Client: The target is a ferredoxin from Aerococcaceae, possibly one domain of it. Its sequence: MKFFVKTEKCIACGRCYLNYPDIFDSTDEGIAFVKETANEKDHTASRNVVYECPTRAIQMVEPDAQV
The template is an antibody Fv, heavy chain H: then light chain L:, each numbered sequentially: VH: QVQLVQSGAEVKKPGSSVKVSCKASGGNFRRDPISWVRQAPGQGLEWMGWIIPLLDMANYAQKFQGRVIITADESSNTAYMELNSLKSEDTAVYYCAKMLFYAGKKKRDNVIDALAIWGQGTMVTVSS VL: DIVLTQTPLSLPVSLGDQASISCRSSQSLLGRGGINYLHWYLQKPGQSPKLLIYKASDRASGVPDRFSGSGSGTDFTLKISRVEAEDLGVYFCSQTLQVFPYTFGAGTKLELK

The two are predicted to dock like this:
């Protein structure tokens, strides 16, 4: 299970990348994205971020095994 | 300066509906969530739900799911809360309240993750 | 839902006293970034709530320095070093760690003896 950010739902509040800087970062405009270096175990250990996002822009999805 | 101005007091009969308006001036109406919070006489505060106008997305506390409708009109910078099937226990002051985010600035001290601005409140009385 | 328990529910004081109000959370409000998502409001008689303290210890604009917030995790305290007449009213703690729903404590009424 890995995080996915629906960027169209992001209000740039900073909650995810201020509280989980090892997993999330932001664009210059404050829009959240998942860092390329984050691994699946770190995502699962941090699953509570799904409920901490004010707009529920962060979801956990099954990674594509062929990606 | 950010200010929220609500519509006036209302007296309603059981079984009817009420719609309270909340006009915002200043701030970022599209991105800032607008919450609705009620307070029965002599009681505490109860969060009902909110809207994110940018997303046209409302979310509700489970207690109010199915009875409350929260909307926003970007052209007038106004949010609305409609509560249906009114009962006497819905007699309360209804507040709109706004969170302020300083998105785009990466300093933690610029983020106020709290209900920073409150409307003046709207008394809704439900009596037969 | 996160439950916030305030003590005391009523706090009689004389002007000039120190006052201390406790808020205990059913779950930790401390985020990984070191932010406590616990806030304090004052509702003066006949008025809307007003934000006093956010993120446990940060004073809102225009709030006098006689108000201070402390604590972390599950236990939080609001202190007033010298109570003035304009400080009377009901104090609420609130959490924004979990969004649906946001929750409030039951309130602490600060009133004259």
């Amino acid at each position: 299970m890995k995080f996915f950010v629906k960027t169209e739902k992001c209000i740039a509040c900073g909650r995810c990348y201020l509280n989980y800087p090892d997993i999330f970062d932001s664009t210059d405009e404050g829009i959240a994205f998942v860092k390329e270096t984050a691994n699946e175990k770190d995502h699962t250990a941090s699953r509570n971020v799904v409920y901490e996002c004010p707009t529920r822009a962060i979801q956990m999805v099954e990674p594509d095994a062929q990606v | 300066q950010v200010q929220l101005v609500q519509s006036g007091a209302e007296v309603k009969k059981p079984g009817s509906s009420v719609k309270v308006s909340c006009k915002a001036s200043g701030g970022n109406f599209r991105r800032d969530p607008i919450s609705w919070v009620r307070q029965a006489p002599g009681q505490g505060l109860e969060w009902m739900g909110w809207i994110i106008p940018l997303l046209d997305m409302a979310n509700y506390a489970q207690k109010f799911q199915g009875r409350v409708i929260i909307t926003a009109d970007e052209s007038s910078n106004t949010a609305y809360m409609e509560l249906n099937s009114l009962k006497s226990e819905d007699t309360a002051v209804y507040y709109c309240a706004k969170m302020l985010f300083y998105a785009g600035k990466k300093k933690r001290d610029n983020v106020i993750d709290a209900l920073a601005i409150w409307g003046q409140g709207t008394m809704v009385t439900v009596s037969s | 839902d996160i439950v916030l328990t305030q003590t005391p529910l009523s706090l009689p004081v004389s002007l000039g006293d120190q006052a201390s109000i406790s808020c205990r959370s059913s779950q930790s409000l401390l985020g990984r970034g070191g932010i406590n998502y616990l806030h304090w409001y004052l509702q003066k008689p006949g008025q809307s709530p007003k934000l006093l303290i956010y993120k446990a210890s940060d004073r809102a604009s225009g709030v006098p320095d006689r108000f201070s917030g402390s604590g972390s995790g599950t236990d939080f305290t609001l202190k007033i070093s010298r109570v003035e007449a304009e400080d009377l009213g009901v104090y609420f703690c609130s959490q924004t760690l979990q969004v649906f729903p946001y929750t409030f404590g039951a309130g602490t009424k600060l009133e004259l003896k």
Everything said here about binding comes from predicted structures; nothing has been measured. The first candidate carries one substitution in CDR-H3, H:R108Y. H:Arg108 lies against target Leu18. Does tyrosine change anything?

Consultant: The two come out level in the prediction, so the template keeps H:Arg108. The new H:Tyr108 still covers target Leu18 and also reaches target Tyr17. An aromatic ring probably suits this patch about as well as arginine's long side chain.

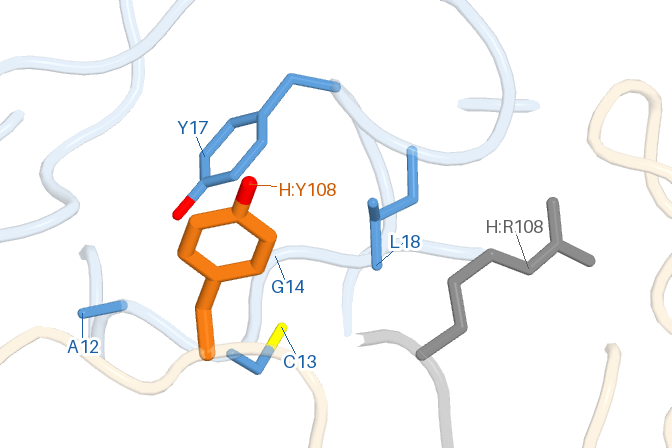
Close-up of H:R108Y near target Tyr17 and Leu18, with the old side chain gray, the new one orange and the target's residues blue, the old binder being laid onto the new pose. The close-ups each come from a single predicted structure, whose polar contacts are dashed; the discussion ignores those that don't recur across predictions.

Client: Next is H:L55I, in CDR-H2. H:Leu55 rests on target Lys9 and Thr55. What does the branched isomer do?

Consultant: By the score, the candidate is neither superior nor inferior, and H:Leu55 stays. H:Ile55 meets the same two target residues. The likely reason is that the side chains match in size and greasiness.

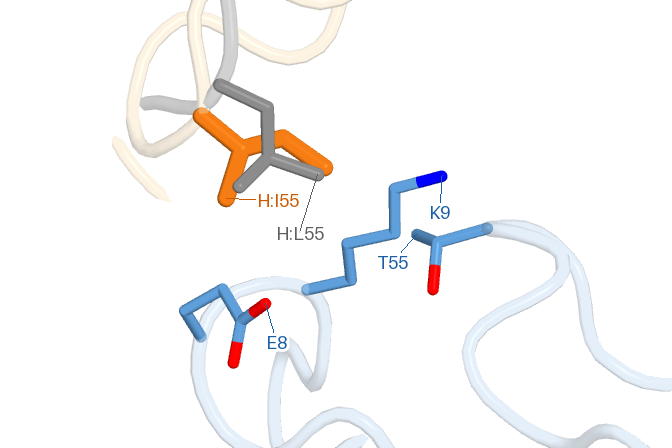
Close-up of H:L55I with target Glu8, Lys9 and Thr55.

Client: Now the light chain: L:G33R, in CDR-L1. L:Gly33 has no side chain, but its backbone hydrogen-bonds to target Asn19. Can arginine sit there?

Consultant: The modelled interface deteriorates, so glycine is kept. The model doesn't place the new contacts reliably, which leaves little to read from them. A plausible cause is bulk: a long, charged side chain now has to fit where there was none.

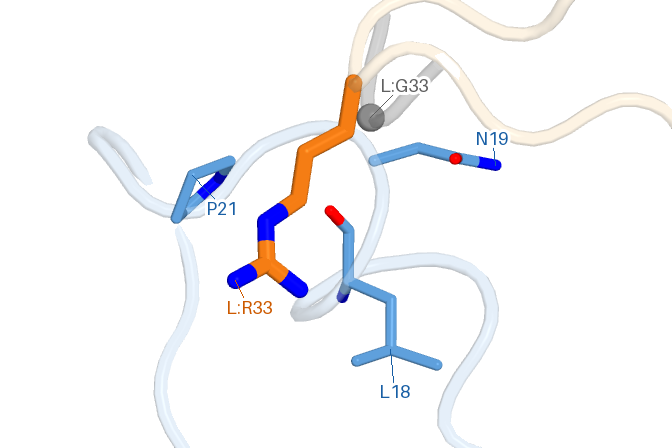
Close-up of L:G33R with target Leu18, Asn19 and Pro21.

Client: The next candidate combines L:G33R with H:L55N and L:F100L. H:Leu55 covers target Lys9 and Thr55, L:Gly33 makes its backbone bond to target Asn19, and L:Phe100, in CDR-L3, lies on target Arg56. How does the trio fare?

Consultant: It is predicted to bind more weakly than the template, which stays unchanged. None of the three new residues is placed with confidence. L:G33R also falls behind when tried alone, so it may contribute here, but the shares of H:L55N and L:F100L can't be separated.

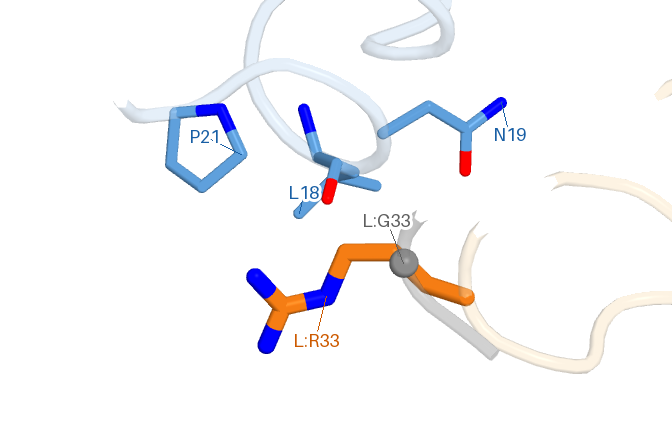
Close-up of L:G33R, from the candidate that also carries H:L55N and L:F100L, with target Leu18, Asn19 and Pro21.

Client: Three more together: H:R31N in CDR-H1, H:D113Y in CDR-H3 and L:Y37F in CDR-L1. H:Arg31 only grazes target Cys10, Ile11 and Ile31. H:Asp113 forms a salt bridge with target Arg15, while L:Tyr37 lies on Arg15 and hydrogen-bonds to target Asn19. What happens?

Consultant: The prediction separates the candidate from the template by next to nothing, and none of the three is carried forward. H:Asn31 makes only slight contact with target Ile11. H:Tyr113 covers target Arg15 and Leu18, and L:Phe37 lies on target Asn19. The added aromatic contact may offset the lost salt bridge.

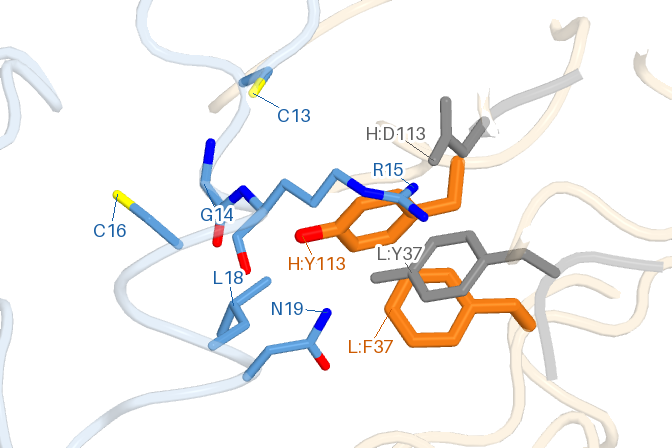
Close-up of H:D113Y and L:Y37F with target Arg15, Leu18 and Asn19 among the residues drawn.

Client: The next set is H:F101L and H:G104H, both in CDR-H3, with L:Y37K. H:Phe101 sits on target Ile11 and Cys13, H:Gly104 lightly brushes target Ala12, Asp28 and Glu29, and L:Tyr37 serves target Arg15 and Asn19. Better or worse?

Consultant: This candidate is inferior by the score, and the template stands. The substituted residues have no dependable modelled position. One possible factor is L:Lys37, which brings a positive charge towards the positive target Arg15, but the trial can't isolate it.

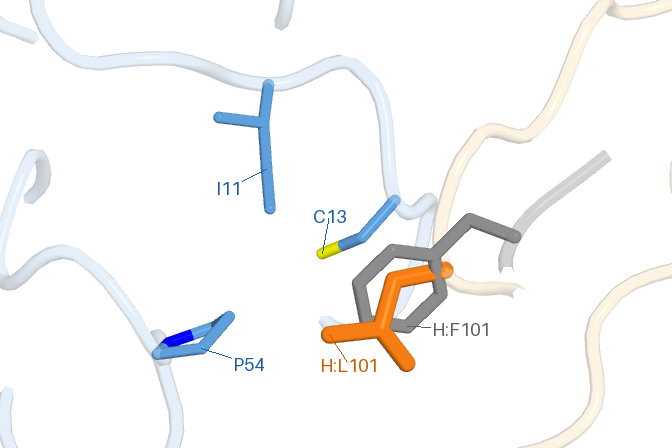
Close-up of H:F101L with target Ile11, Cys13 and Pro54.

Client: What about H:L55W, H:R108M and L:Y37H together? The old residues touch target Lys9 and Thr55, target Leu18, and target Arg15 and Asn19, respectively.

Consultant: The candidate comes out behind in the prediction, so all three are dropped. Its contacts are too uncertain to interpret. Tryptophan is much larger than leucine and may not fit at H:55, though the other two substitutions could be just as responsible.

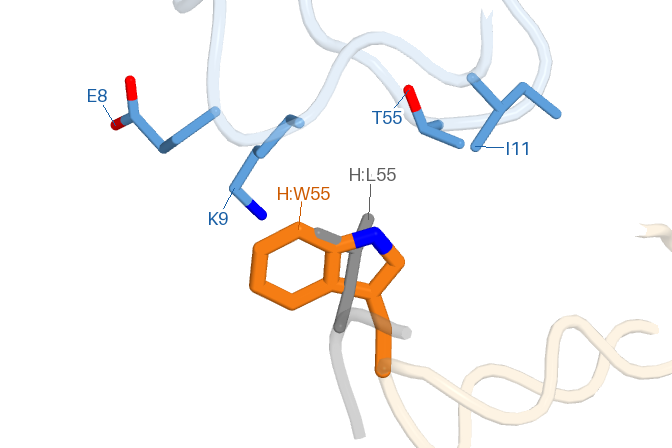
Close-up of H:L55W with target Glu8, Lys9, Ile11 and Thr55.

Client: Another trio: H:L55M, H:G104R and L:Y37W. The starting contacts at these positions are as before: target Lys9 and Thr55 for H:Leu55, a light brush with Ala12, Asp28 and Glu29 for H:Gly104, and Arg15 and Asn19 for L:Tyr37.

Consultant: The modelled interface neither improves nor deteriorates noticeably, and the template remains. H:Met55 keeps both of its predecessor's contacts. H:Arg104 makes only light contact with target Thr27 and Asp28, while its neighbour H:Lys105 now lies on Asp28. L:Trp37 keeps the hydrogen bond to target Asn19 and adds contact with Leu18. Similar character at H:55 and L:37 probably explains the small effect.

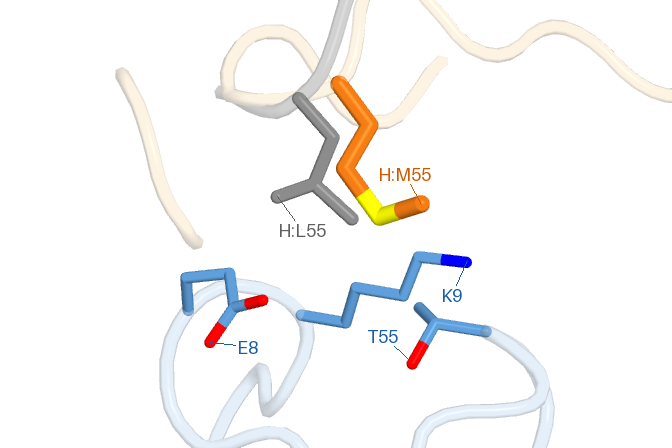
Close-up of H:L55M with target Glu8, Lys9 and Thr55.

Client: A single substitution in CDR-H3 now, H:M99L. H:Met99 has no steady contact with the target. Does it matter?

Consultant: It does: the candidate is predicted to bind more tightly, and H:Leu99 joins the template. The new residue doesn't touch the target steadily either. Elsewhere in the loop, H:Arg108 gains a salt bridge with target Asp25, a pairing of opposite charges that may help. How residue 99 brings this about isn't clear from the contacts.

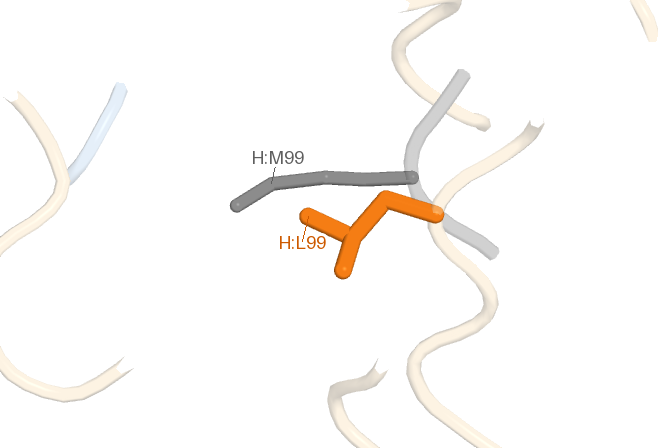
Close-up of H:M99L, where no target residue is close enough to be drawn.

Client: On that template, take H:N110D in CDR-H3, L:L38F at CDR-L1 and L:L97S in CDR-L3. Only L:Leu97 has a steady target contact, a backbone hydrogen bond to Arg15.

Consultant: By the score the candidate is superior, and all three substitutions are carried forward. None of the new residues holds a steady target contact. The gains lie nearby: L:Arg32 pairs with target Asp22 and its side chain hydrogen-bonds to the backbone of Asn19, while L:Tyr102 hydrogen-bonds to Arg15. These polar links may account for the gain, but credit can't be divided among the three.

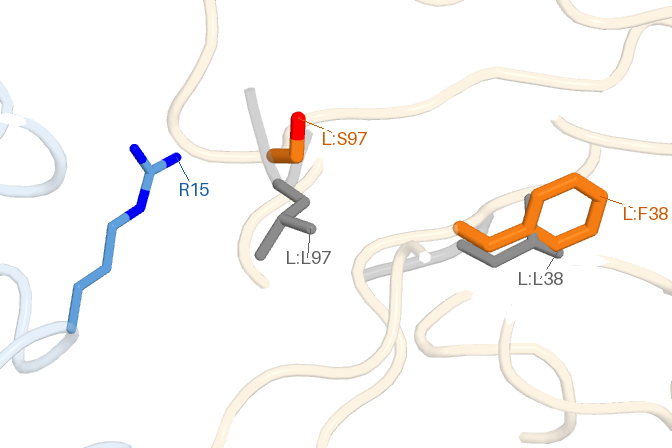
Close-up of L:L97S and L:L38F with target Arg15.

Client: Next come H:P33Y, H:F101L and L:T96P. H:Pro33 touches target Ile11 only slightly, H:Phe101 rests on Ile11 and Cys13, and L:Thr96 has a slight contact with Arg15.

Consultant: The modelled interface deteriorates sharply, and the template is kept. The replacements aren't placed confidently. Losing the aromatic ring of H:Phe101 may hurt, but H:P33Y and L:T96P are equally possible culprits.

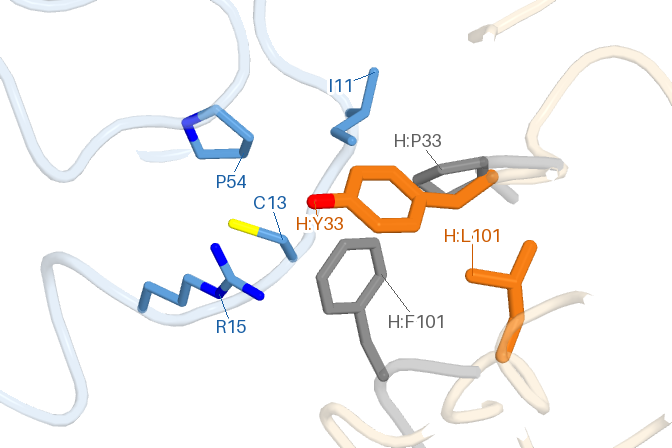
Close-up of H:F101L and H:P33Y with target Ile11, Cys13, Arg15 and Pro54, the variant being laid onto the earlier design's pose.

Client: How does L:G33R behave alone on the current template? L:Gly33 still offers its backbone bond to target Asn19.

Consultant: It falls far behind in the prediction, so glycine stays. This time the arginine is visible, lying on target Asn19 and Pro21. In exchange, L:Arg32 loses its salt bridge with Asp22, L:Ile35 its contact with Leu18, and L:Tyr102 its hydrogen bond to Arg15. The large side chain probably disturbs its neighbours.

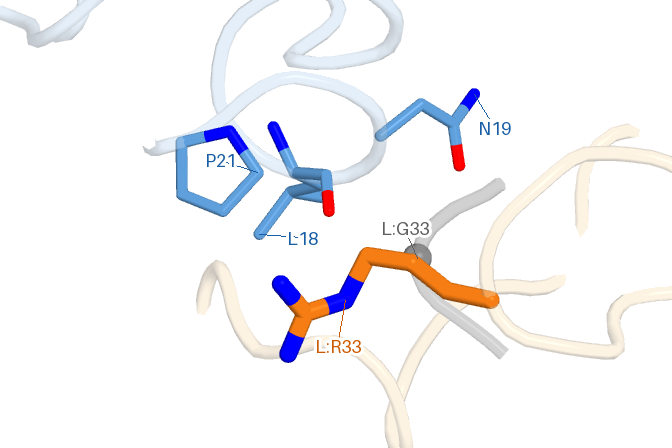
Close-up of L:G33R with target Leu18, Asn19 and Pro21.

Client: Then H:I34T in CDR-H1, H:D109K in CDR-H3 and L:Y102L in CDR-L3. The first two positions have no steady target contact; L:Tyr102 hydrogen-bonds to Arg15.

Consultant: The candidate comes out ahead, and all three enter the template. None of the new residues touches the target steadily, and L:Leu102 gives up the bond to Arg15. Other residues take up the work: L:Tyr37 lies on Arg15, the backbone of L:Ser97 hydrogen-bonds to it, and H:Ile52 meets Thr55. That regained hold may explain the result, though no single substitution can claim it.

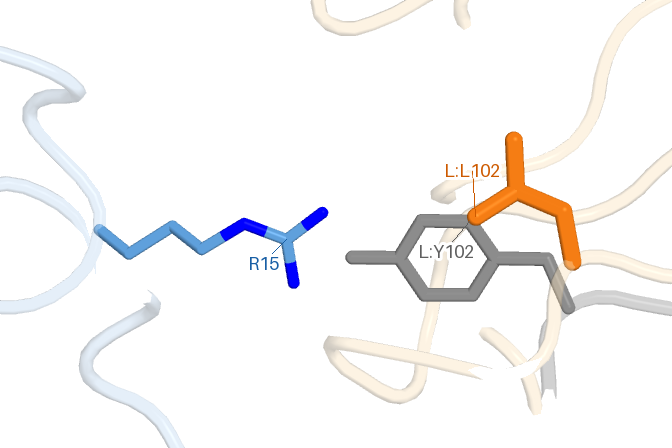
Close-up of L:Y102L with target Arg15.

Client: Would a smaller side chain do at the glycine? The candidate is L:G33N, replacing a residue whose backbone bonds to target Asn19.

Consultant: It is predicted to bind far more weakly, and L:Gly33 remains. The asparagine does find partners: its side chain hydrogen-bonds to the backbone of target Leu18 and lies against Leu18 and Asn19. Meanwhile L:Ile35 loses its contact with Leu18. Even a modest side chain seems to cost more here than it earns, though the contacts alone don't explain so large a drop.

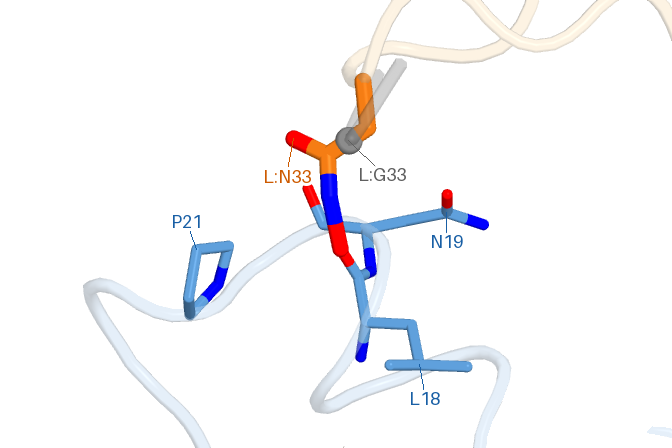
Close-up of L:G33N with target Leu18, Asn19 and Pro21.

Client: Last, H:P53A in CDR-H2, H:K106G in CDR-H3 and L:Q98N in CDR-L3, none of which replaces a steady target contact.

Consultant: The score barely distinguishes the candidate from the template, which stays as it is. L:Asn98 makes slight contact with Arg15; the two heavy-chain replacements make no steady contact. H:Ile52 loses Thr55 and L:Ile35 loses Leu18, yet the prediction hardly moves, and the contacts don't say why.

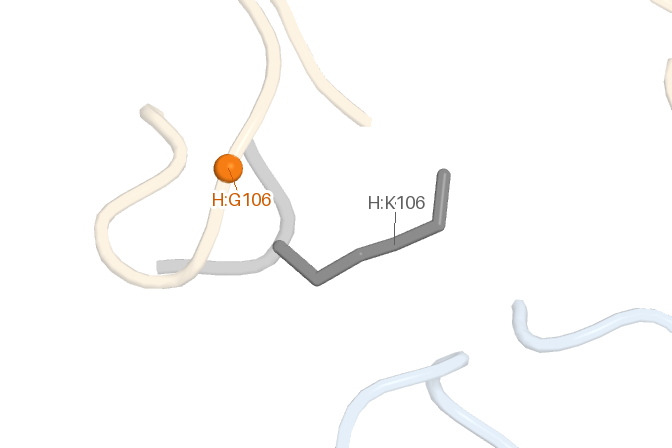
Close-up of H:K106G, with the old binder laid onto the new pose and no target residue close enough to be drawn.

Client: So which design stands at the end?

Consultant: The overall best is the template carrying H:I34T, H:M99L, H:D109K, H:N110D, L:L38F, L:L97S and L:Y102L. It is predicted to bind far more tightly than the starting design, with moderate confidence in the modelled interface. Its sequence: VH: QVQLVQSGAEVKKPGSSVKVSCKASGGNFRRDPTSWVRQAPGQGLEWMGWIIPLLDMANYAQKFQGRVIITADESSNTAYMELNSLKSEDTAVYYCAKLLFYAGKKKRKDVIDALAIWGQGTMVTVSS VL: DIVLTQTPLSLPVSLGDQASISCRSSQSLLGRGGINYFHWYLQKPGQSPKLLIYKASDRASGVPDRFSGSGSGTDFTLKISRVEAEDLGVYFCSQTSQVFPLTFGAGTKLELK

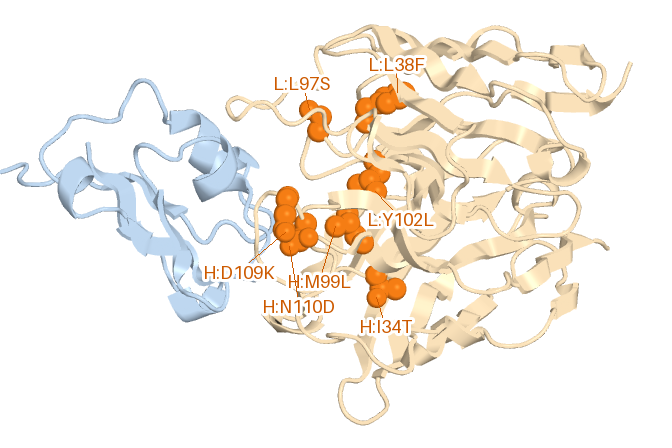
The whole final complex, with the target pale blue, the binder pale orange and the side chains that differ from the start shown as orange spheres.

Client: What, then, does this target want from a binder?

Consultant: The predictions favor glycine at L:33 most clearly. Its backbone meets target Asn19, and arginine and asparagine each fall behind there when tried alone. Beside it, L:Arg32 suits target Asp22 and Asn19, though it was never varied.

At H:55, the predictions favor a medium-sized greasy side chain against target Lys9 and Thr55. Isoleucine matches leucine, and methionine is tolerated within a trio; asparagine and tryptophan appear only in weaker combinations. An aromatic residue looks safest at L:37, since phenylalanine and tryptophan occur in level candidates, lysine and histidine in inferior ones. Keeping H:Phe101 on target Ile11 and Cys13 is prudent, as both combinations with leucine there do worse, but neither isolates it.

Target Arg15 favors a negative partner such as H:Asp113, although tyrosine is tolerated there within a trio, along with backbone hydrogen bonds from L:Thr96 and L:Ser97. Proline at L:96 is a doubtful choice, seen only in a much weaker trio. At H:108, arginine and tyrosine serve equally well against target Leu18.

Finally, residues without direct contact deserve attention: H:M99L alone improves the prediction without touching the target. What to avoid above all is a side chain at L:33.